# Side-chain replacements in a minibinder for a DUF4286 family protein

The starting design was a 94-residue minibinder, modelled with one strand and one helix against a DUF4286 family protein from an Alphaproteobacteria bacterium. All structures and outcomes here came from computational prediction, with nothing measured in an assay.

Target sequence: MIYTVEVRRIGGNLPSLMSQMRTWLDHSRFEPDAFRYSVGSPATTFRLDFKVEEEAVAFAKSFGGRILGSFDHARPAARASAAG

Starting binder: NKKKAVFIEFKPLSESAMKHKDKILRGGYKFLRMEKNGENVEATARVGRETLRLYFRATGQNVSTIDFEAFSLELLKANVEWAIRFAERPPRPQ

Backbone model:
Amino acid sequence: MIYTVEVRRIGGNLPSLMSQMRTWLDHSRFEPDAFRYSVGSPATTFRLDFKVEEEAVAFAKSFGGRILGSFDHARPAARASAAG
Amino acid sequence: NKKKAVFIEFKPLSESAMKHKDKILRGGYKFLRMEKNGENVEATARVGRETLRLYFRATGQNVSTIDFEAFSLELLKANVEWAIRFAERPPRPQ
Repeated sequence: MIYTVEVRRIGGNLPSLMSQMRTWLDHSRFEPDAFRYSVGSPATTFRLDFKVEEEAVAFAKSFGGRILGSFDHARPAARASAAG
Repeated sequence: NKKKAVFIEFKPLSESAMKHKDKILRGGYKFLRMEKNGENVEATARVGRETLRLYFRATGQNVSTIDFEAFSLELLKANVEWAIRFAERPPRPQ
């Protein structure tokens, strides 16, 4: 399964942010399956594909992104585990 | 002049190009040109006596309108660094 994280930044220094993401991934020892960035727009959109959900969540939290898919928010009404 | 996002995705650096990774990381290459070839974008650079081809994918409805001559050297360097890391793929910890 692929977990795609989207990060959006307006303006700024695209090469610097790409390097920051690379450094963070190297230090975390996470490796995305794909890395994409947008051109031709005032806002830069980054999209990273991870095979491991925990890596996607950590990256999204660190860079202010969100996982694209069914759930991008904290769980709605929490459903407690049945414990007897 | 419709502005739809076009995404740039790079591929791992070739094995031939990886022989020059240290020089490339220090900026010891000369960018020659960048051109679109279908959904791929190919940058041609020179490192020492070798000509390197760096491949990445550009997708979106307006790929043909991207002015790749306006890419800064800093952005090209960042793309190359990512391509090198993808070629090096660290092993997963046991």

The binder's first strand and preceding loop ran alongside a target strand, with backbone hydrogen bonds from binder V6 and I8 to target V39 and Y37. The binder's third helix laid L75, A78, W82 and F86 across a mostly hydrophobic target patch that included L14, M18, L25 and F35. At its rim, binder R85 formed a salt bridge with target D26.

Each mutant was built from and compared with the best design so far, called the working design.

## F7→W and I8→E

The predicted consequence of F7→W with I8→E was a loss of binding, and the mutant could not be placed confidently. Binder F7 had covered target R36, Y37, S38, T45 and R47, while I8 lay against target Y37 and V39. Glutamate can make the same backbone bond as isoleucine, but its charge may have suited those neighbours poorly.

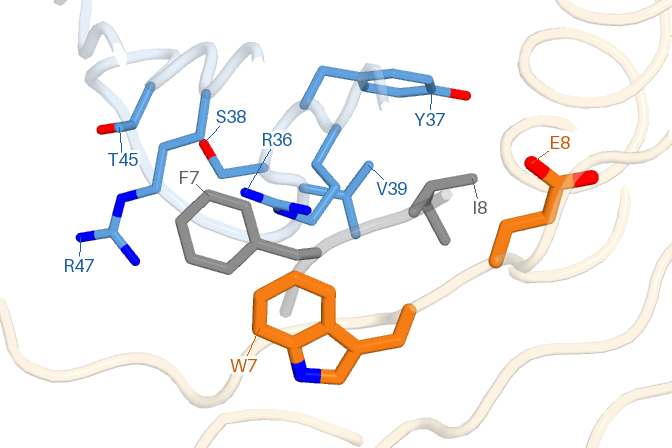
F7→W and I8→E near target R36, Y37 and V39, with old side chains gray, new ones orange and target residues blue. Here and below, any dashes link polar atoms that lie close in one sampled model; the text goes by what most predictions agree on, which may be fewer bonds.

## A78→V and W82→F

Predicted affinity went up with A78→V and W82→F. Binder position 78 kept target M18 and exchanged P15 for S19. Binder F82 gave up tryptophan's hydrogen bond to the target M18 backbone but still met M18, R22, L25 and F35. Binder R89 also reached target E31 and the D33 backbone. Enlarging one side chain while shrinking its neighbour a turn away may have improved the helix's fit. This became the working design.

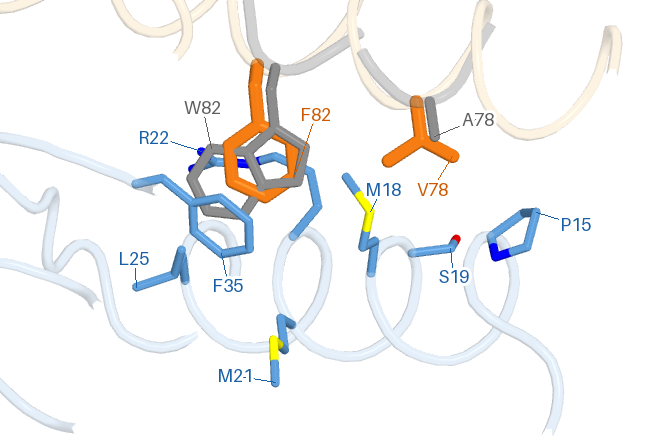
A78→V and W82→F beside target M18, S19, R22 and F35.

## E74→I and L75→M

The complex bearing E74→I and L75→M was predicted to be far looser, and no reliable arrangement emerged. Binder E74 had touched target P15, and L75 had nestled among target L14, P15, M18 and Y37. Both new residues were hydrophobic, so greasiness alone apparently did not satisfy this corner.

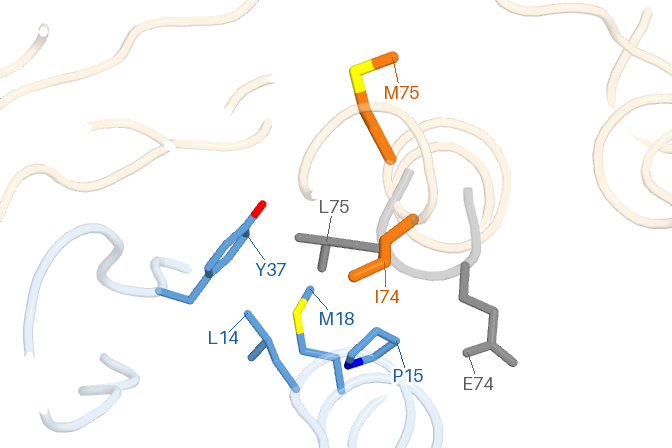
E74→I and L75→M with target L14, P15, M18 and Y37.

## L75→K, F82→S and R92→V

Carrying L75→K, F82→S and R92→V, the binder was expected to bind far worse. Its placement was uncertain, but lysine would bring charge to the hydrophobic site around target L14, and serine would leave target M18 and F35 less covered. Binder R92's contact with target K51 was also at stake.

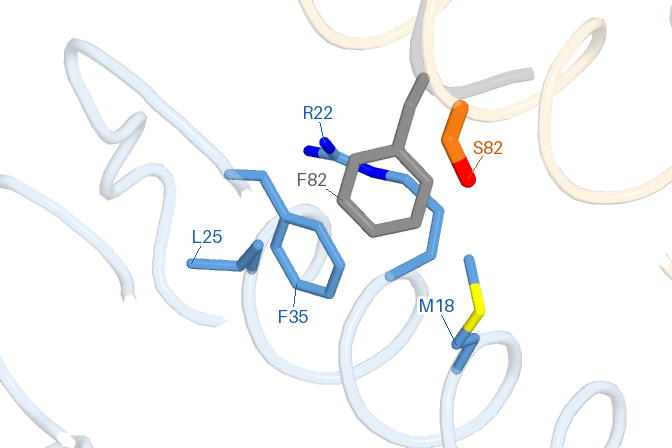
F82→S facing target M18, R22, L25 and F35.

## F7→T, F82→H and R85→W

Together, F7→T, F82→H and R85→W produced a large computed loss, with no dependable complex to inspect. Threonine offers less surface to the target sheet than binder F7 did, histidine is more polar than F82, and tryptophan cannot reproduce the salt bridge to target D26. Any of these could have contributed.

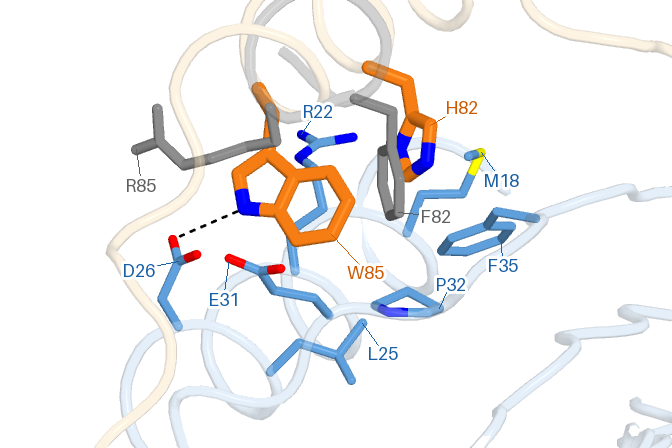
F82→H and R85→W near target R22, D26 and F35.

## L75→E and F82→R

Modelled affinity fell steeply with L75→E and F82→R, and the binder found no convincing seat. Both old side chains had rested on target M18 and its neighbours. Burying charges there would probably cost more in lost hydration than the patch could repay, and the new arginine might also repel target R22.

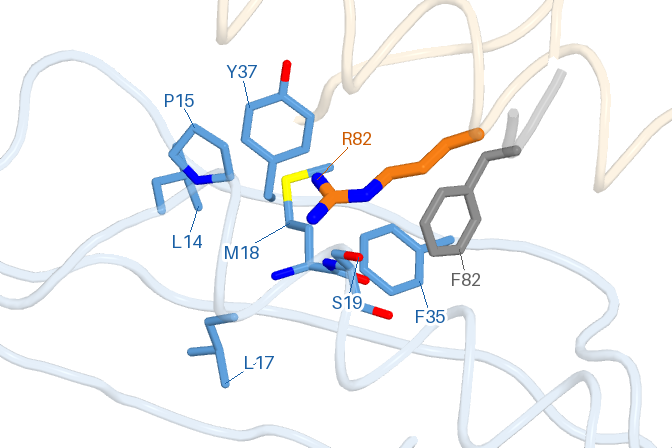
F82→R with target L14, M18, F35 and Y37.

## F10→A and L75→M

With F10→A and L75→M, the predicted complex was much weaker and its geometry unresolved. Binder F10 and L75 had both touched target Y37, so removing a ring and reshaping the leucine may have undermined packing around that tyrosine.

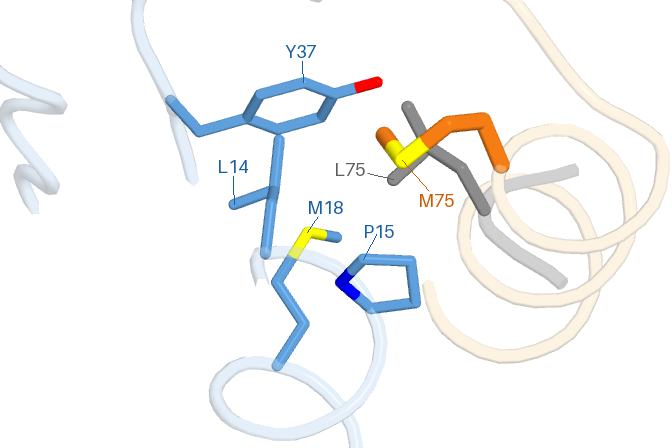
L75→M among target L14, P15, M18 and Y37.

## L75→V and E81→W

The binder carrying L75→V and E81→W was predicted to bind much less well. Valine is shorter than leucine and less suited to helices, so it may have underfilled the site by target L14. Binder E81 had only grazed target R22. Without a trustworthy structure, the tryptophan's part stayed unclear.

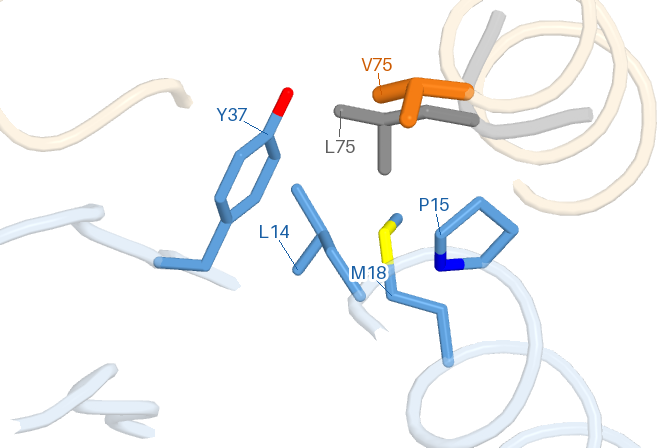
L75→V beside target L14, P15, M18 and Y37.

## E74→R, V78→A and F82→Y

The combination of E74→R, V78→A and F82→Y brought a large predicted loss and no settled binding mode. It reversed a charge beside target P15, trimmed the side chain touching target M18 and S19, and added a hydroxyl to the ring facing target F35. Burying that hydroxyl could be costly, though its effect was not isolated.

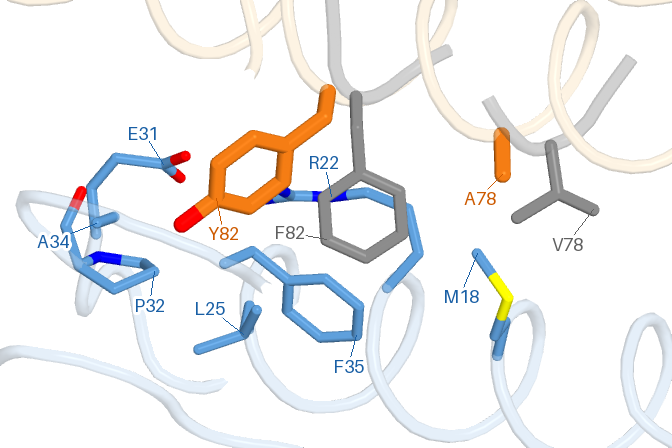
V78→A and F82→Y near target M18, R22, L25 and F35.

## V6→A, E9→H and F82→W

Predicted affinity went down with V6→A, E9→H and F82→W. Binder A6 lost the backbone bond to target V39, and H9 still touched target R36 but lacked the salt bridge E9 had made. Binder W82 regained its hydrogen bond to the target M18 backbone while losing contact with L25. That bond apparently did not offset the losses.

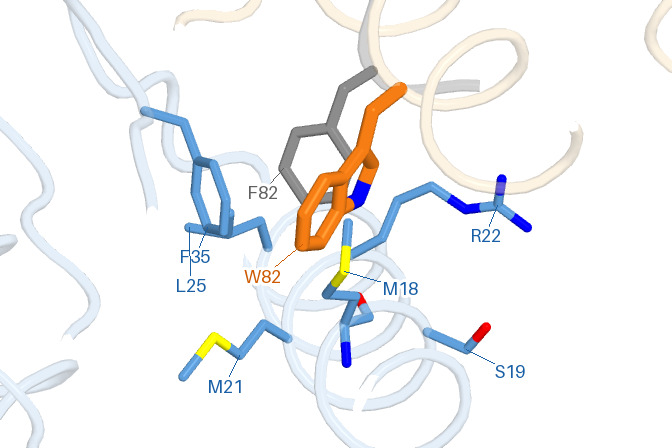
F82→W with target M18, M21, R22 and F35.

## E74→I and R92→Y

A far looser complex was predicted for E74→I with R92→Y, with no clear docking position. The old residues had made only peripheral contacts, with target P15 and K51 respectively, which did not explain so large a drop.

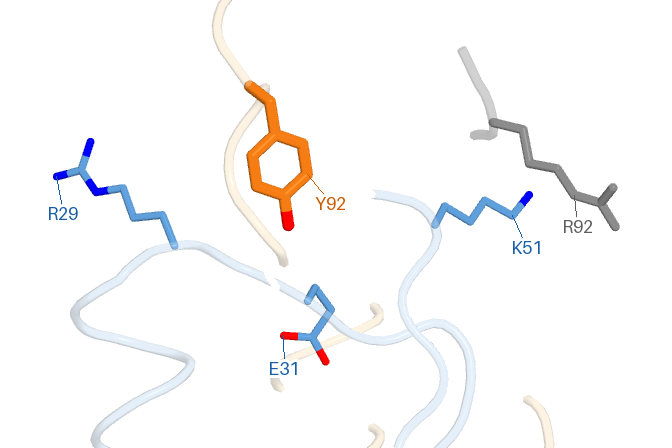
R92→Y near target R29, E31 and K51.

## F82→W and R85→F

Carrying F82→W and R85→F, the binder bound worse in the prediction. Binder W82 kept phenylalanine's packing partners and added the bond to the target M18 backbone. Binder F85 lay against target R22 and P32, but the salt bridge to D26 was gone. Losing that charge pair was a plausible cost, although the larger ring at 82 may have shared the blame.

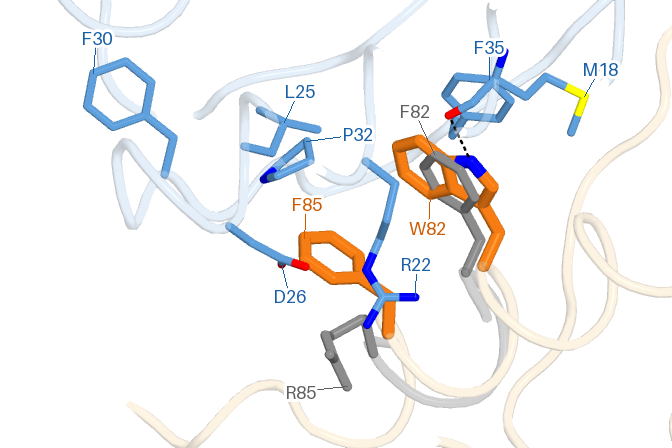
F82→W and R85→F beside target M18, R22, D26 and P32.

## E9→M, E81→T and R92→Y

For E9→M, E81→T and R92→Y, the computed result was a large loss, and the binder's location became uncertain. Methionine could not preserve binder E9's salt bridge with target R36. The other replacements altered contacts with target R22 and K51, leaving the cause unassigned.

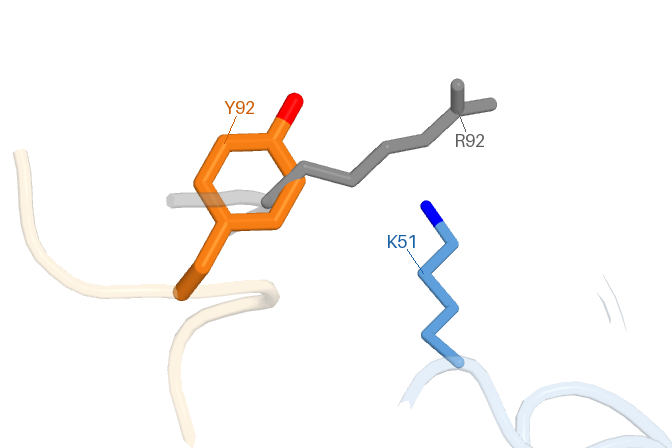
R92→Y and target K51.

## E9→R and F10→K

Expected affinity dropped sharply with E9→R and F10→K, and no credible complex formed in the model. Arginine would turn an attraction to target R36 into a likely repulsion. Lysine would add more positive charge where binder F10 had offered a ring to target Y37.

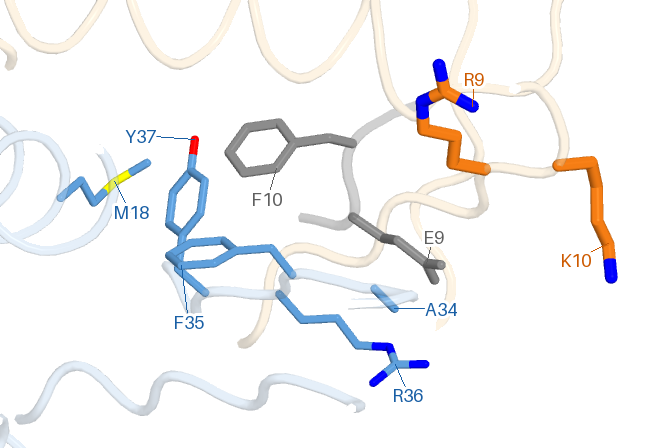
E9→R and F10→K along target F35, R36 and Y37.

## F7→W, N79→Q and V80→A

The complex bearing F7→W, N79→Q and V80→A was predicted to be tighter. Binder W7 spread a larger ring over the same target residues as F7. Binder Q79 lacked N79's hydrogen bond to target Y37, and position 80 had no consistent contact before or after.

The strand pairing also shifted: binder V6 bonded to target S38 instead of V39, and binder F10 gained a backbone bond with target F35. No single replacement could take the credit, but the tolerance of W7 here suggested that I8→E had been the earlier problem. All three entered the working design.

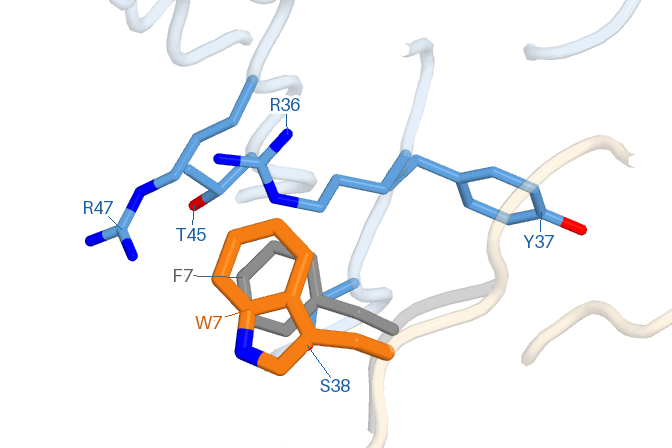
F7→W over target R36, Y37, S38, T45 and R47.

## F82→H and R92→Y

With F82→H and R92→Y, the binder was expected to bind far worse and could not be positioned reliably. In the new working design, binder R92 had formed a salt bridge with target D33 and a hydrogen bond to the E31 backbone. Tyrosine would forfeit the charge pair, while histidine would put polar atoms against target L25 and F35. Either could have hurt.

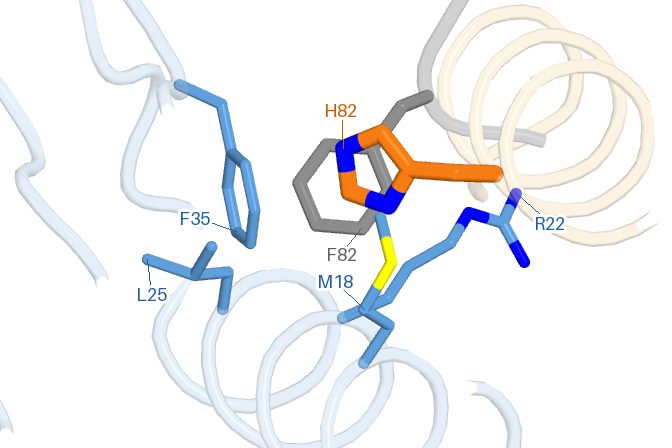
F82→H facing target M18, R22, L25 and F35.

## K21→R and G28→L

Predicted affinity rose greatly with K21→R and G28→L. Both positions lay in the binder's first helix, and neither consistently touched the target before or after. Elsewhere, binder E9 recovered its salt bridge with target R36, V78 reached target P15, and F82 traded target L25 for M18, while binder F10 and L75 left M18.

Direct contacts did not explain the gain. Leucine favors helices more than glycine does, so a steadier binder fold was one possibility. Both replacements were kept.

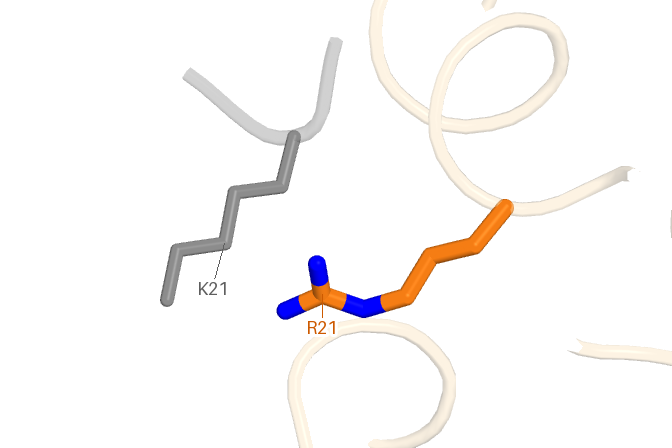
K21→R, with no target residue near enough to draw.

## The resulting design

The best design carried F7→W, K21→R, G28→L, A78→V, N79→Q, V80→A and W82→F. It was predicted to bind far better than the start, with a confidently modelled interface in which binder Q79 now hydrogen-bonded to target Y37.

Final binder: NKKKAVWIEFKPLSESAMKHRDKILRGLYKFLRMEKNGENVEATARVGRETLRLYFRATGQNVSTIDFEAFSLELLKVQAEFAIRFAERPPRPQ

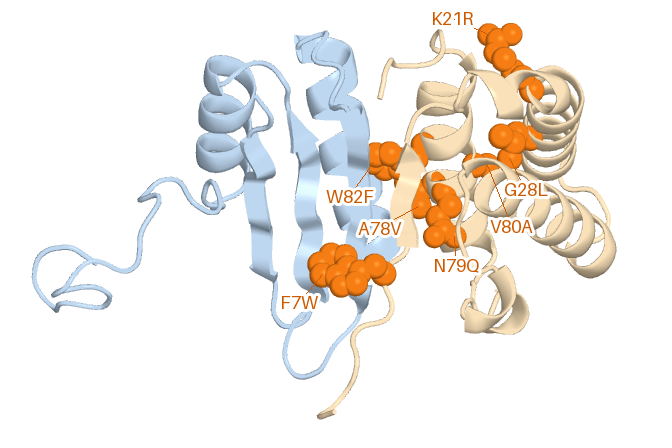
The final complex, with the target pale blue, the binder pale orange and side chains that differ from the start as orange spheres.

## What this target wants from a binder

The predictions favored a binder strand paired with target F35 and Y37, carrying aromatics at 7 and 10, isoleucine at 8, and glutamate at 9 facing target R36. On the binder helix, they favored hydrophobic side chains of particular shapes: L75, V78, F82 and F86. Around the rim, the best model paired binder E81, R85 and R89 with the opposite charges of target R22, D26 and E31. Away from the interface, binder R21 and L28 were favored as a pair.

The predictions argued against charged or polar residues at binder 8, 75 and 82, and against giving up E9, F10, R85 or R92. Every mutant that replaced E74 or L75 fared far worse, even with conservative choices at 75. Because replacements always came in groups, these single-position preferences remain inferences.